Side-chain edits in a minibinder against a Bacteroidota four-helix bundle protein

The starting design is an 80-residue minibinder that rests three helices against a mostly helical surface of its target, a four-helix bundle protein from Bacteroidota. All structures and binding effects described here are computed rather than measured.

Target sequence: MNYKGFKELECYKQARLLRMYISNLVKKFPGSEKYFLVAQMVDCSRSVTRNIAEGYGRYTFTDTRNFFIIARGSTTETMEQLSTAFDEQYITQEELNTAEQQCELTFKLINGYIGYLEKSRKGTMLPSSPNS

Starting design: MSEAAEDLRDALNSLGDGELTQERRDGALAIMGNYIMDYSPEQARKARRELREALKNMPASATIDEVVEKAEEIVEKYKQ

The predicted pose of the binder on its target:
């Protein structure tokens, strides 16, 4: 079966790498955080890929854009949670720097796709607007 | 800030009608995160914290207009 969908998007591929990095990173956090910071970071980083996939499957550019904006915001929330983890001394400076680079790239790729959607929405009137 | 309000309203509509579910609360926080990242780190952290608490405490019967108004109020408070 030939599969071609949200998994081929560069923003999805990068968001998946971020999700996997976060999933592994939180394994060393104290058990006291299991239902707090750990749960929050896992849920938030999973929200990024979930909303990209959900938006890609929508029928309108507006719905797609809205889900991608949610994904972009979840990426910023993950960055804040990483700062919290660093302040609590759960992660090293090197781990924080690596994760922040992953977040920044994820953000840029999502933002690039949103820009593509905005251009496409403005141009989804007929190609020359003469058919309207 | 009107761009943020428009995006929040549109996104909440995309998440469906009805009560202010946890999904819509989480979506609202995520959307507004896009617009506070340009604040200083300290102001962004305060805005996110207050917004999260406000969304948590809003009743499920809160309307989209009420969510948008509250979110705008909080985010604007921390704008320089």
């Amino acid at each position: 079966m030939n599969y071609k969908g949200f998994k081929e998007l560069e923003c999805y591929k990068q968001a998946r790498l971020l999700r996997m990095y976060i999933s592994n990173l939180v394994k060393k956090f104290p058990g006291s955080e299991k239902y707090f910071l750990v749960a929050q970071m896992v849920d938030c980083s999973r929200s990024v890929t979930r909303n990209i996939a959900e938006g890609y499957g929508r029928y309108t550019f507006t719905d797609t854009r809205n889900f991608f904006i949610i994904a972009r915001g979840s990426t910023t929330e993950t960055m804040e949670q990483l700062s919290t983890a660093f302040d609590e001394q759960y992660i090293t400076q090197e781990e924080l720097n690596t994760a922040e680079q992953q977040c920044e790239l994820t953000f840029k790729l999502i933002n690039g796709y949103i820009g593509y959607l905005e251009k496409s929405r403005k141009g989804t009137m007929l190609p020359s607007s003469p058919n309207s | 800030m009107s761009e943020a309000a428009e995006d929040l309203r549109d996104a909440l509509n995309s998440l469906g009608d009805g009560e202010l579910t946890q999904e819509r609360r989480d979506g609202a926080l995520a959307i507004m995160g896009n617009y506070i990242m340009d604040y200083s780190p300290e102001q962004a952290r305060k805005a996110r914290r207050e917004l999260r608490e406000a969304l948590k405490n809003m009743p499920a019967s809160a309307t989209i207009d009420e969510v948008v108004e509250k979110a705008e109020e909080i985010v604007e408070k921390y704008k320089q």

On the binder's first helix, Asp7 forms a salt bridge with target Arg65, Asp10 and Ser14 hydrogen-bond to target Asn66, and Leu15 lies against target Phe67 and Ile70. The second helix covers target Ile69, Ile70 and Gly73, while the third brings Arg48 and Arg52 to an acidic patch around target Glu77. Each variant is built on the best design so far, called the template.

In comparison to the template, the binder carrying serine 14 to asparagine shows a large loss of predicted affinity. Ser14 hydrogen-bonds to both target Asp63 and Asn66, whereas the variant cannot be placed reliably. Asparagine is also polar, but its longer side chain may not fit where a small hydroxyl does.

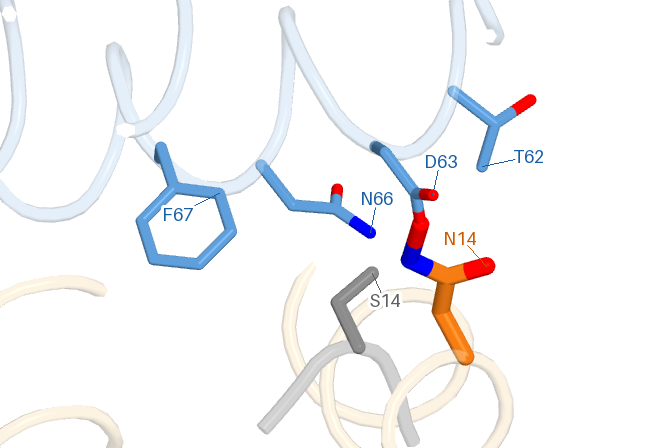
Serine 14 to asparagine near target Asp63 and Asn66, with the old side chain in gray, the new one in orange and target residues in blue. Only one of the repeated predictions is pictured each time, with dashes for its possible hydrogen bonds; only those that persist from model to model count as bonds in the text.

For arginine 52 to tyrosine, predicted binding deteriorates sharply relative to the template. Arg52 forms a salt bridge with target Glu77, and no dependable binding arrangement emerges for the variant. A neutral ring probably cannot replace that pairing of charges.

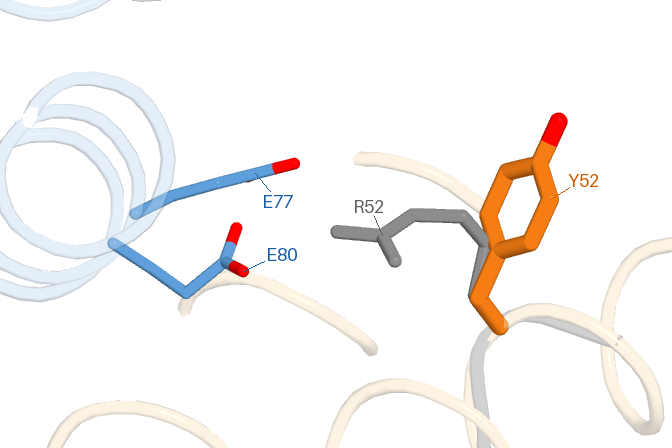
Arginine 52 to tyrosine, overlaid on the template's pose, near target Glu77 and Glu80.

The variant combining aspartate 7 to glutamine with aspartate 10 to threonine is predicted to be much looser than the template. Asp7 pairs with target Arg65, and Asp10 has a backbone hydrogen bond with target Asn66. The new contacts are uncertain. Losing the salt bridge is a plausible cause, although the two edits cannot be separated.

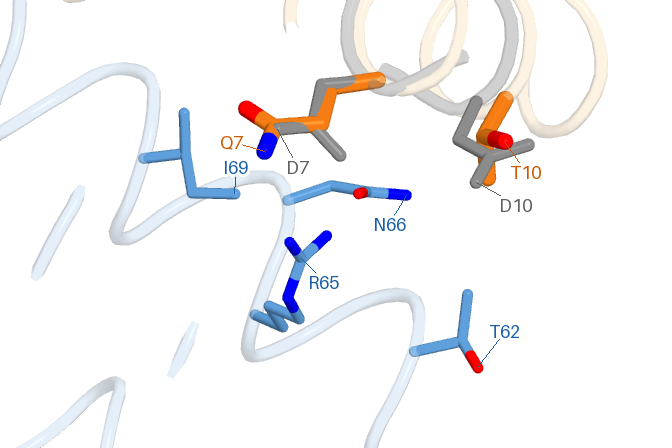
Aspartate 7 to glutamine and aspartate 10 to threonine, overlaid on the template's pose, near target Arg65 and Asn66.

With aspartate 10 to leucine and alanine 30 to isoleucine, the modelled interaction is severely undermined. Ala30, on the second helix, sits against target Ile70 and Gly73, where a branched side chain may be crowded. Leucine, meanwhile, would put a nonpolar group beside target Asn66. The variant has no well-defined placement, and either edit could be responsible.

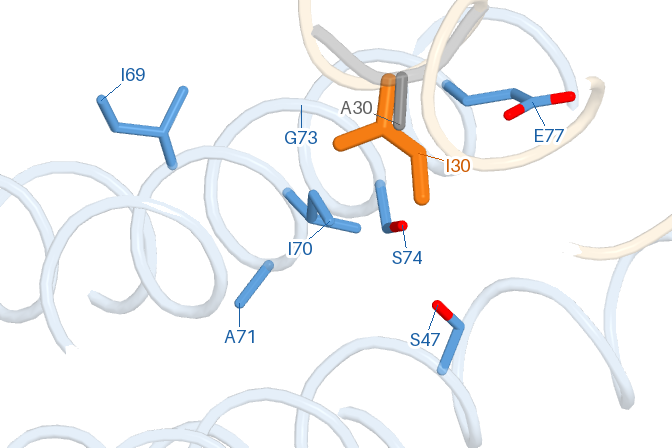
Alanine 30 to isoleucine, overlaid on the template's pose, near target Ile70, Gly73 and Ser74.

The interaction made by the arginine 48 to tyrosine variant loses much of its predicted strength. Arg48 hydrogen-bonds to target Thr76 and lies along Glu77 and Glu80. Tyrosine may be unable to position its hydroxyl suitably there, but without a trustworthy model of the complex the cause stays open.

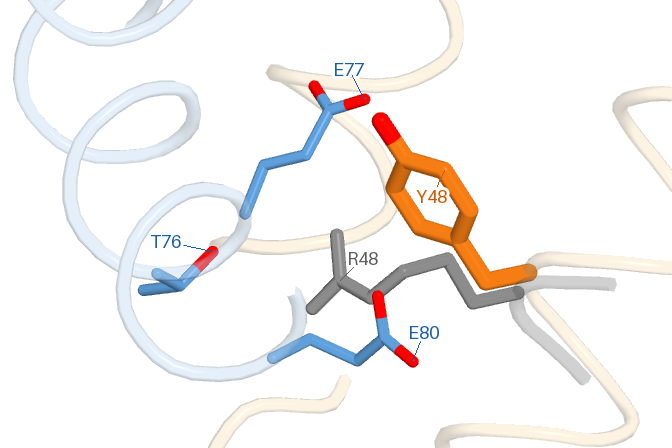
Arginine 48 to tyrosine, overlaid on the template's pose, near target Thr76, Glu77 and Glu80.

Compared with the template, the binder carrying aspartate 26 to lysine shows a large gain in predicted affinity. Asp26, on the second helix, has no lasting contact with the target, while Lys26 forms a salt bridge with target Asp43. Binder Met37 and Arg48 also settle against target Thr76. The longer, positive side chain appears to engage an acid that aspartate could not use. This variant becomes the template.

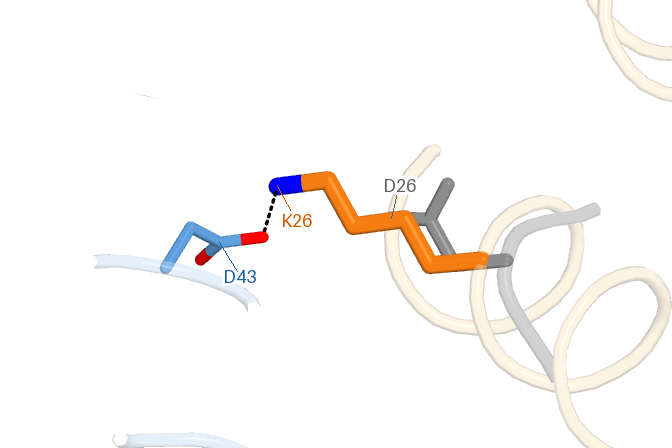
Aspartate 26 to lysine beside target Asp43.

For aspartate 7 to tyrosine, computed binding deteriorates steeply. The edit removes the charge that pairs with target Arg65, and the binder's position becomes uncertain. Together with the earlier variant containing Gln7, this suggests that the acid matters here.

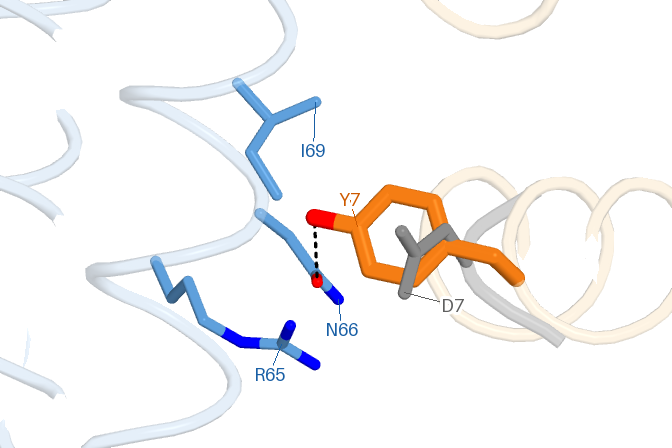
Aspartate 7 to tyrosine near target Arg65, Asn66 and Ile69.

Isoleucine 31 to methionine, together with arginine 48 to phenylalanine, is predicted to give much tighter binding than the template. Met31 keeps isoleucine's contacts with target Ile69 and Ile70. Phe48 gives up arginine's contacts with target Thr76 and rests against Glu77 and Glu80, presumably on their carbon portions. Along the second helix, binder Ala30 trades target Ile70 and Gly73 for Ser74, binder Gly33 gains a backbone hydrogen bond with target Thr76, and binder Asn34 bonds to the backbone of target Gly73.

Neither edit can take the credit alone, and both pass into the template. The contrast with Tyr48 could reflect the absent hydroxyl, or the presence of Met31 and Lys26.

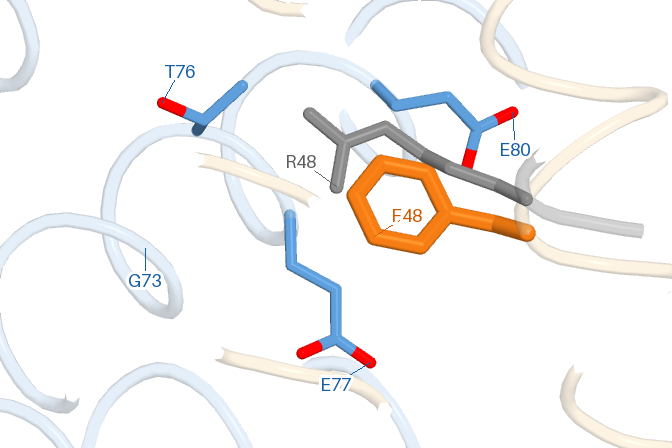
Arginine 48 to phenylalanine near target Thr76, Glu77 and Glu80.

On changing leucine 29 to tyrosine, the modelled interaction is badly undermined. Both side chains reach from the second helix to target Glu77, but with tyrosine the salt bridge between that glutamate and binder Arg52 disappears. The larger ring seems to keep its own contact at a neighbor's expense.

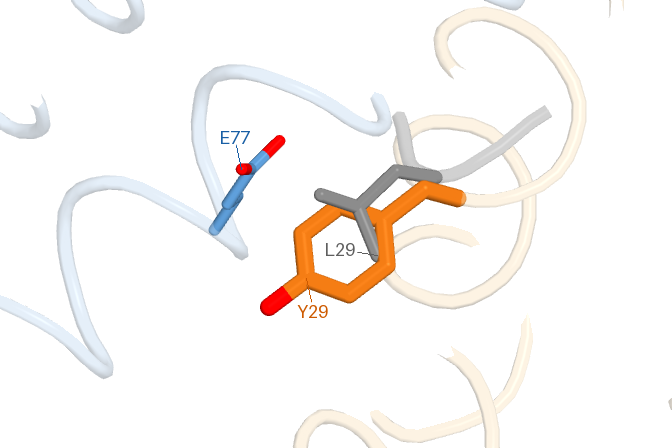
Leucine 29 to tyrosine beside target Glu77.

The arginine 45 to tyrosine variant loses a great deal of predicted strength against the template. In the template, Arg45 on the third helix forms salt bridges with target Glu80 and Asp87 and hydrogen-bonds to Thr84. The variant finds no convincing fit, probably because a single hydroxyl cannot sustain that charged network.

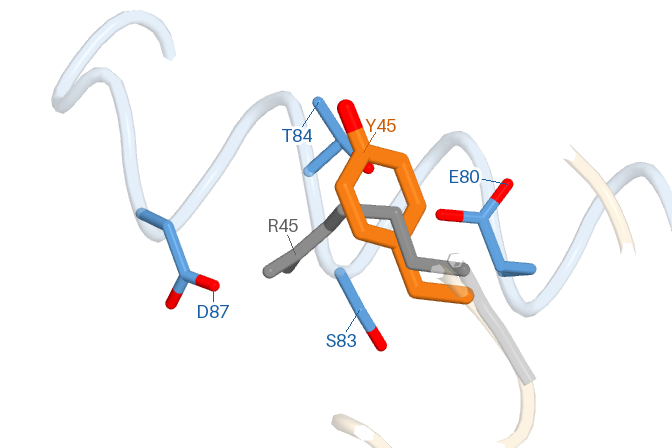
Arginine 45 to tyrosine, overlaid on the template's pose, near target Glu80, Thr84 and Asp87.

In comparison to the template, the binder carrying alanine 11 to lysine shows a large loss of computed affinity. Ala11 tucks against target Ile70 from the first helix, and the lysine's contacts cannot be assigned. A long, charged side chain is likely a poor match for this close, nonpolar spot.

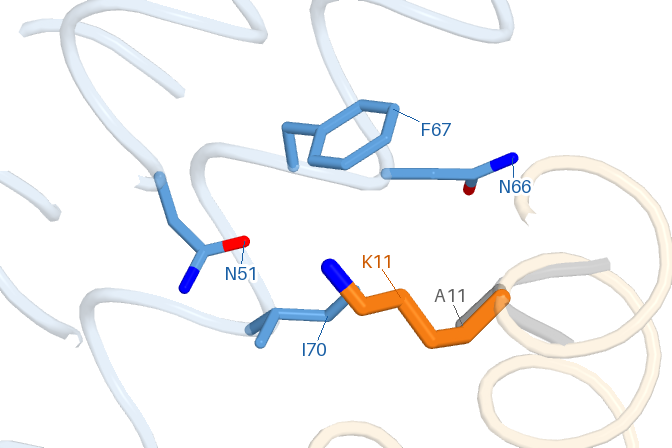
Alanine 11 to lysine, overlaid on the template's pose, near target Asn66, Phe67 and Ile70.

When arginine 52 to tyrosine is tried on the current template, predicted binding again deteriorates sharply. The salt bridge with target Glu77 is removed and the complex is poorly defined. The same outcome in two backgrounds supports a need for positive charge here.

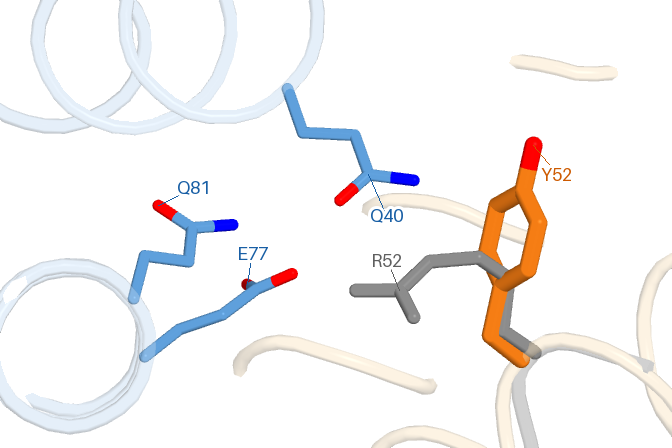
Arginine 52 to tyrosine, overlaid on the template's pose, near target Gln40, Glu77 and Gln81.

The aspartate 10 to serine variant is predicted to be tighter than the template. Ser10 keeps the backbone hydrogen bond with target Asn66 and adds another hydrogen bond to it, while binder Ala11 comes to rest against the same residue. A small hydroxyl appears to suit this amide better than a carboxylate does. The edit is carried forward.

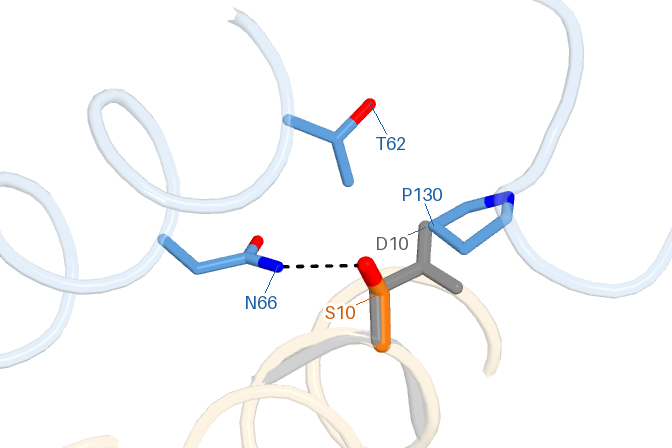
Aspartate 10 to serine near target Thr62 and Asn66.

With phenylalanine 48 to methionine, the modelled interaction is undermined. Met48 still touches target Glu77 but no longer Glu80. Binder Met31 also loses target Ile70, and binder Gly33 loses its bond with target Thr76. The broad, rigid ring may help seat the neighboring helix in a way that a flexible chain does not.

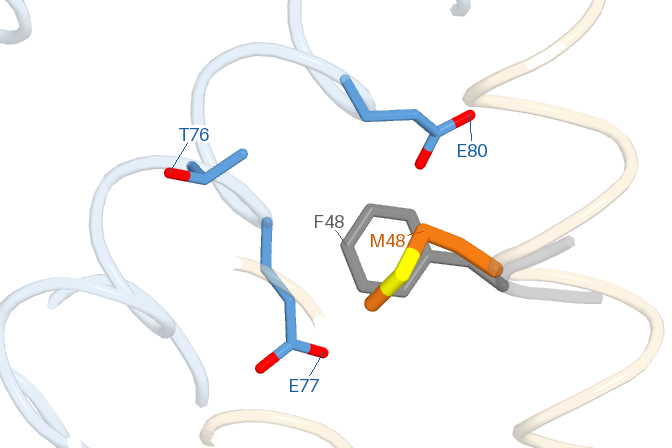
Phenylalanine 48 to methionine near target Thr76, Glu77 and Glu80.

The interaction made by the alanine 60 to glutamate variant keeps about the predicted strength of the template. Neither residue makes a consistent target contact from this binder loop, which probably explains the indifference. The template retains alanine.

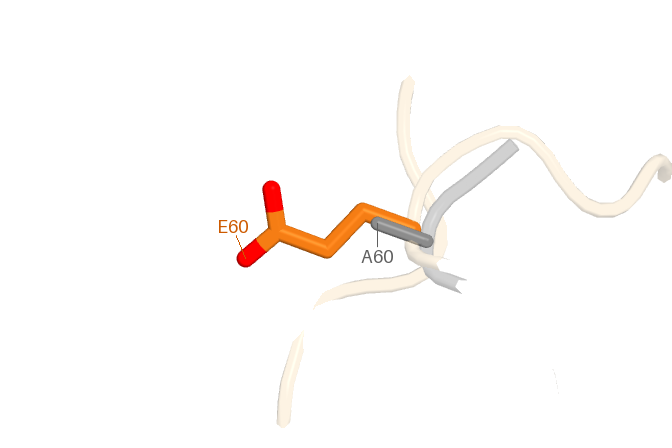
Alanine 60 to glutamate, with no target residue close enough to be drawn.

Compared with the template, the binder carrying leucine 15 to glutamate shows a large loss of predicted affinity. Leu15, on the first helix, covers target Phe67 and Ile70, while the variant settles into no reliable position. Burying a carboxylate against these two nonpolar residues would probably cost it its surrounding water without offering a partner in return.

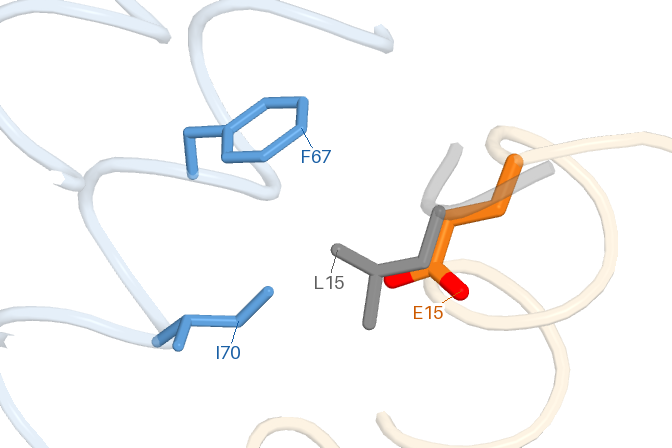
Leucine 15 to glutamate, overlaid on the template's pose, near target Phe67 and Ile70.

For asparagine 13 to methionine together with alanine 30 to arginine, predicted binding deteriorates relative to the template. Position 13, on the first helix, has no regular target partner before or after. Arg30 keeps alanine's contact with target Ser74, reaches Ser47 and forms salt bridges with Asp43 and Glu77. However, it also approaches target Arg50, and binder Ala11 loses target Ile70. Repulsion and disturbed packing may outweigh the new bridges, though an effect of Met13 cannot be excluded.

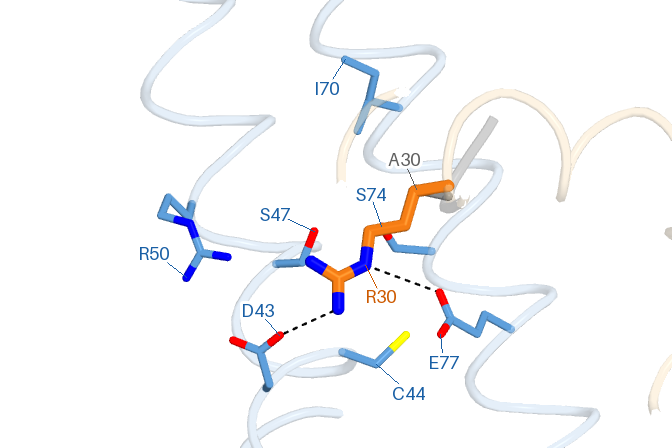
Alanine 30 to arginine near target Asp43, Ser47, Arg50, Ser74 and Glu77.

The best design overall carries aspartate 10 to serine, aspartate 26 to lysine, isoleucine 31 to methionine and arginine 48 to phenylalanine. Its interface is modelled with confidence, and it is predicted to bind much more tightly than the starting design.

Final design: MSEAAEDLRSALNSLGDGELTQERRKGALAMMGNYIMDYSPEQARKAFRELREALKNMPASATIDEVVEKAEEIVEKYKQ

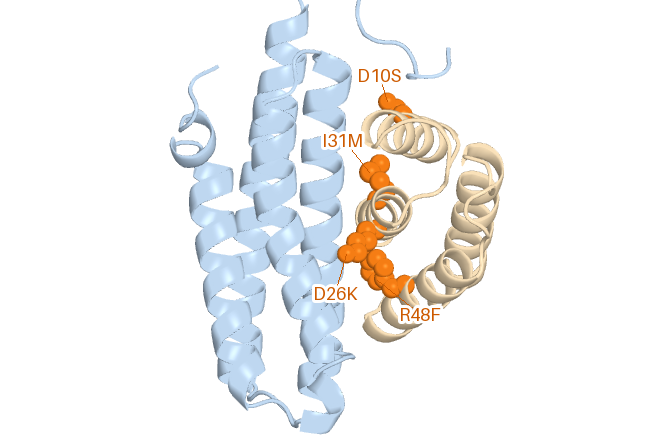
The whole final complex, with the target in pale blue, the binder in pale orange and the side chains that differ from the start as orange spheres.

Against this target, the predictions favor a nonpolar center flanked by matched charges. Binder Ala11, Leu15 and Met31 together cover target Phe67, Ile69 and Ile70, and serines at binder positions 10 and 14 supply small hydroxyls for target Asn66. An acid is favored at position 7, facing target Arg65. Positive side chains are favored at position 26 for target Asp43, at 45 for target Glu80 and Asp87, and at 52 for target Glu77. At position 48, phenylalanine in the company of Met31 fares best among the variants tried.

The same predictions argue against replacing the salt-bridging residues at binder positions 7, 45 and 52 with tyrosine, putting a charge at 11 or 15, or enlarging Ser14 or Leu29. Position 30 is probably best kept small, although its larger replacements appear only alongside other edits.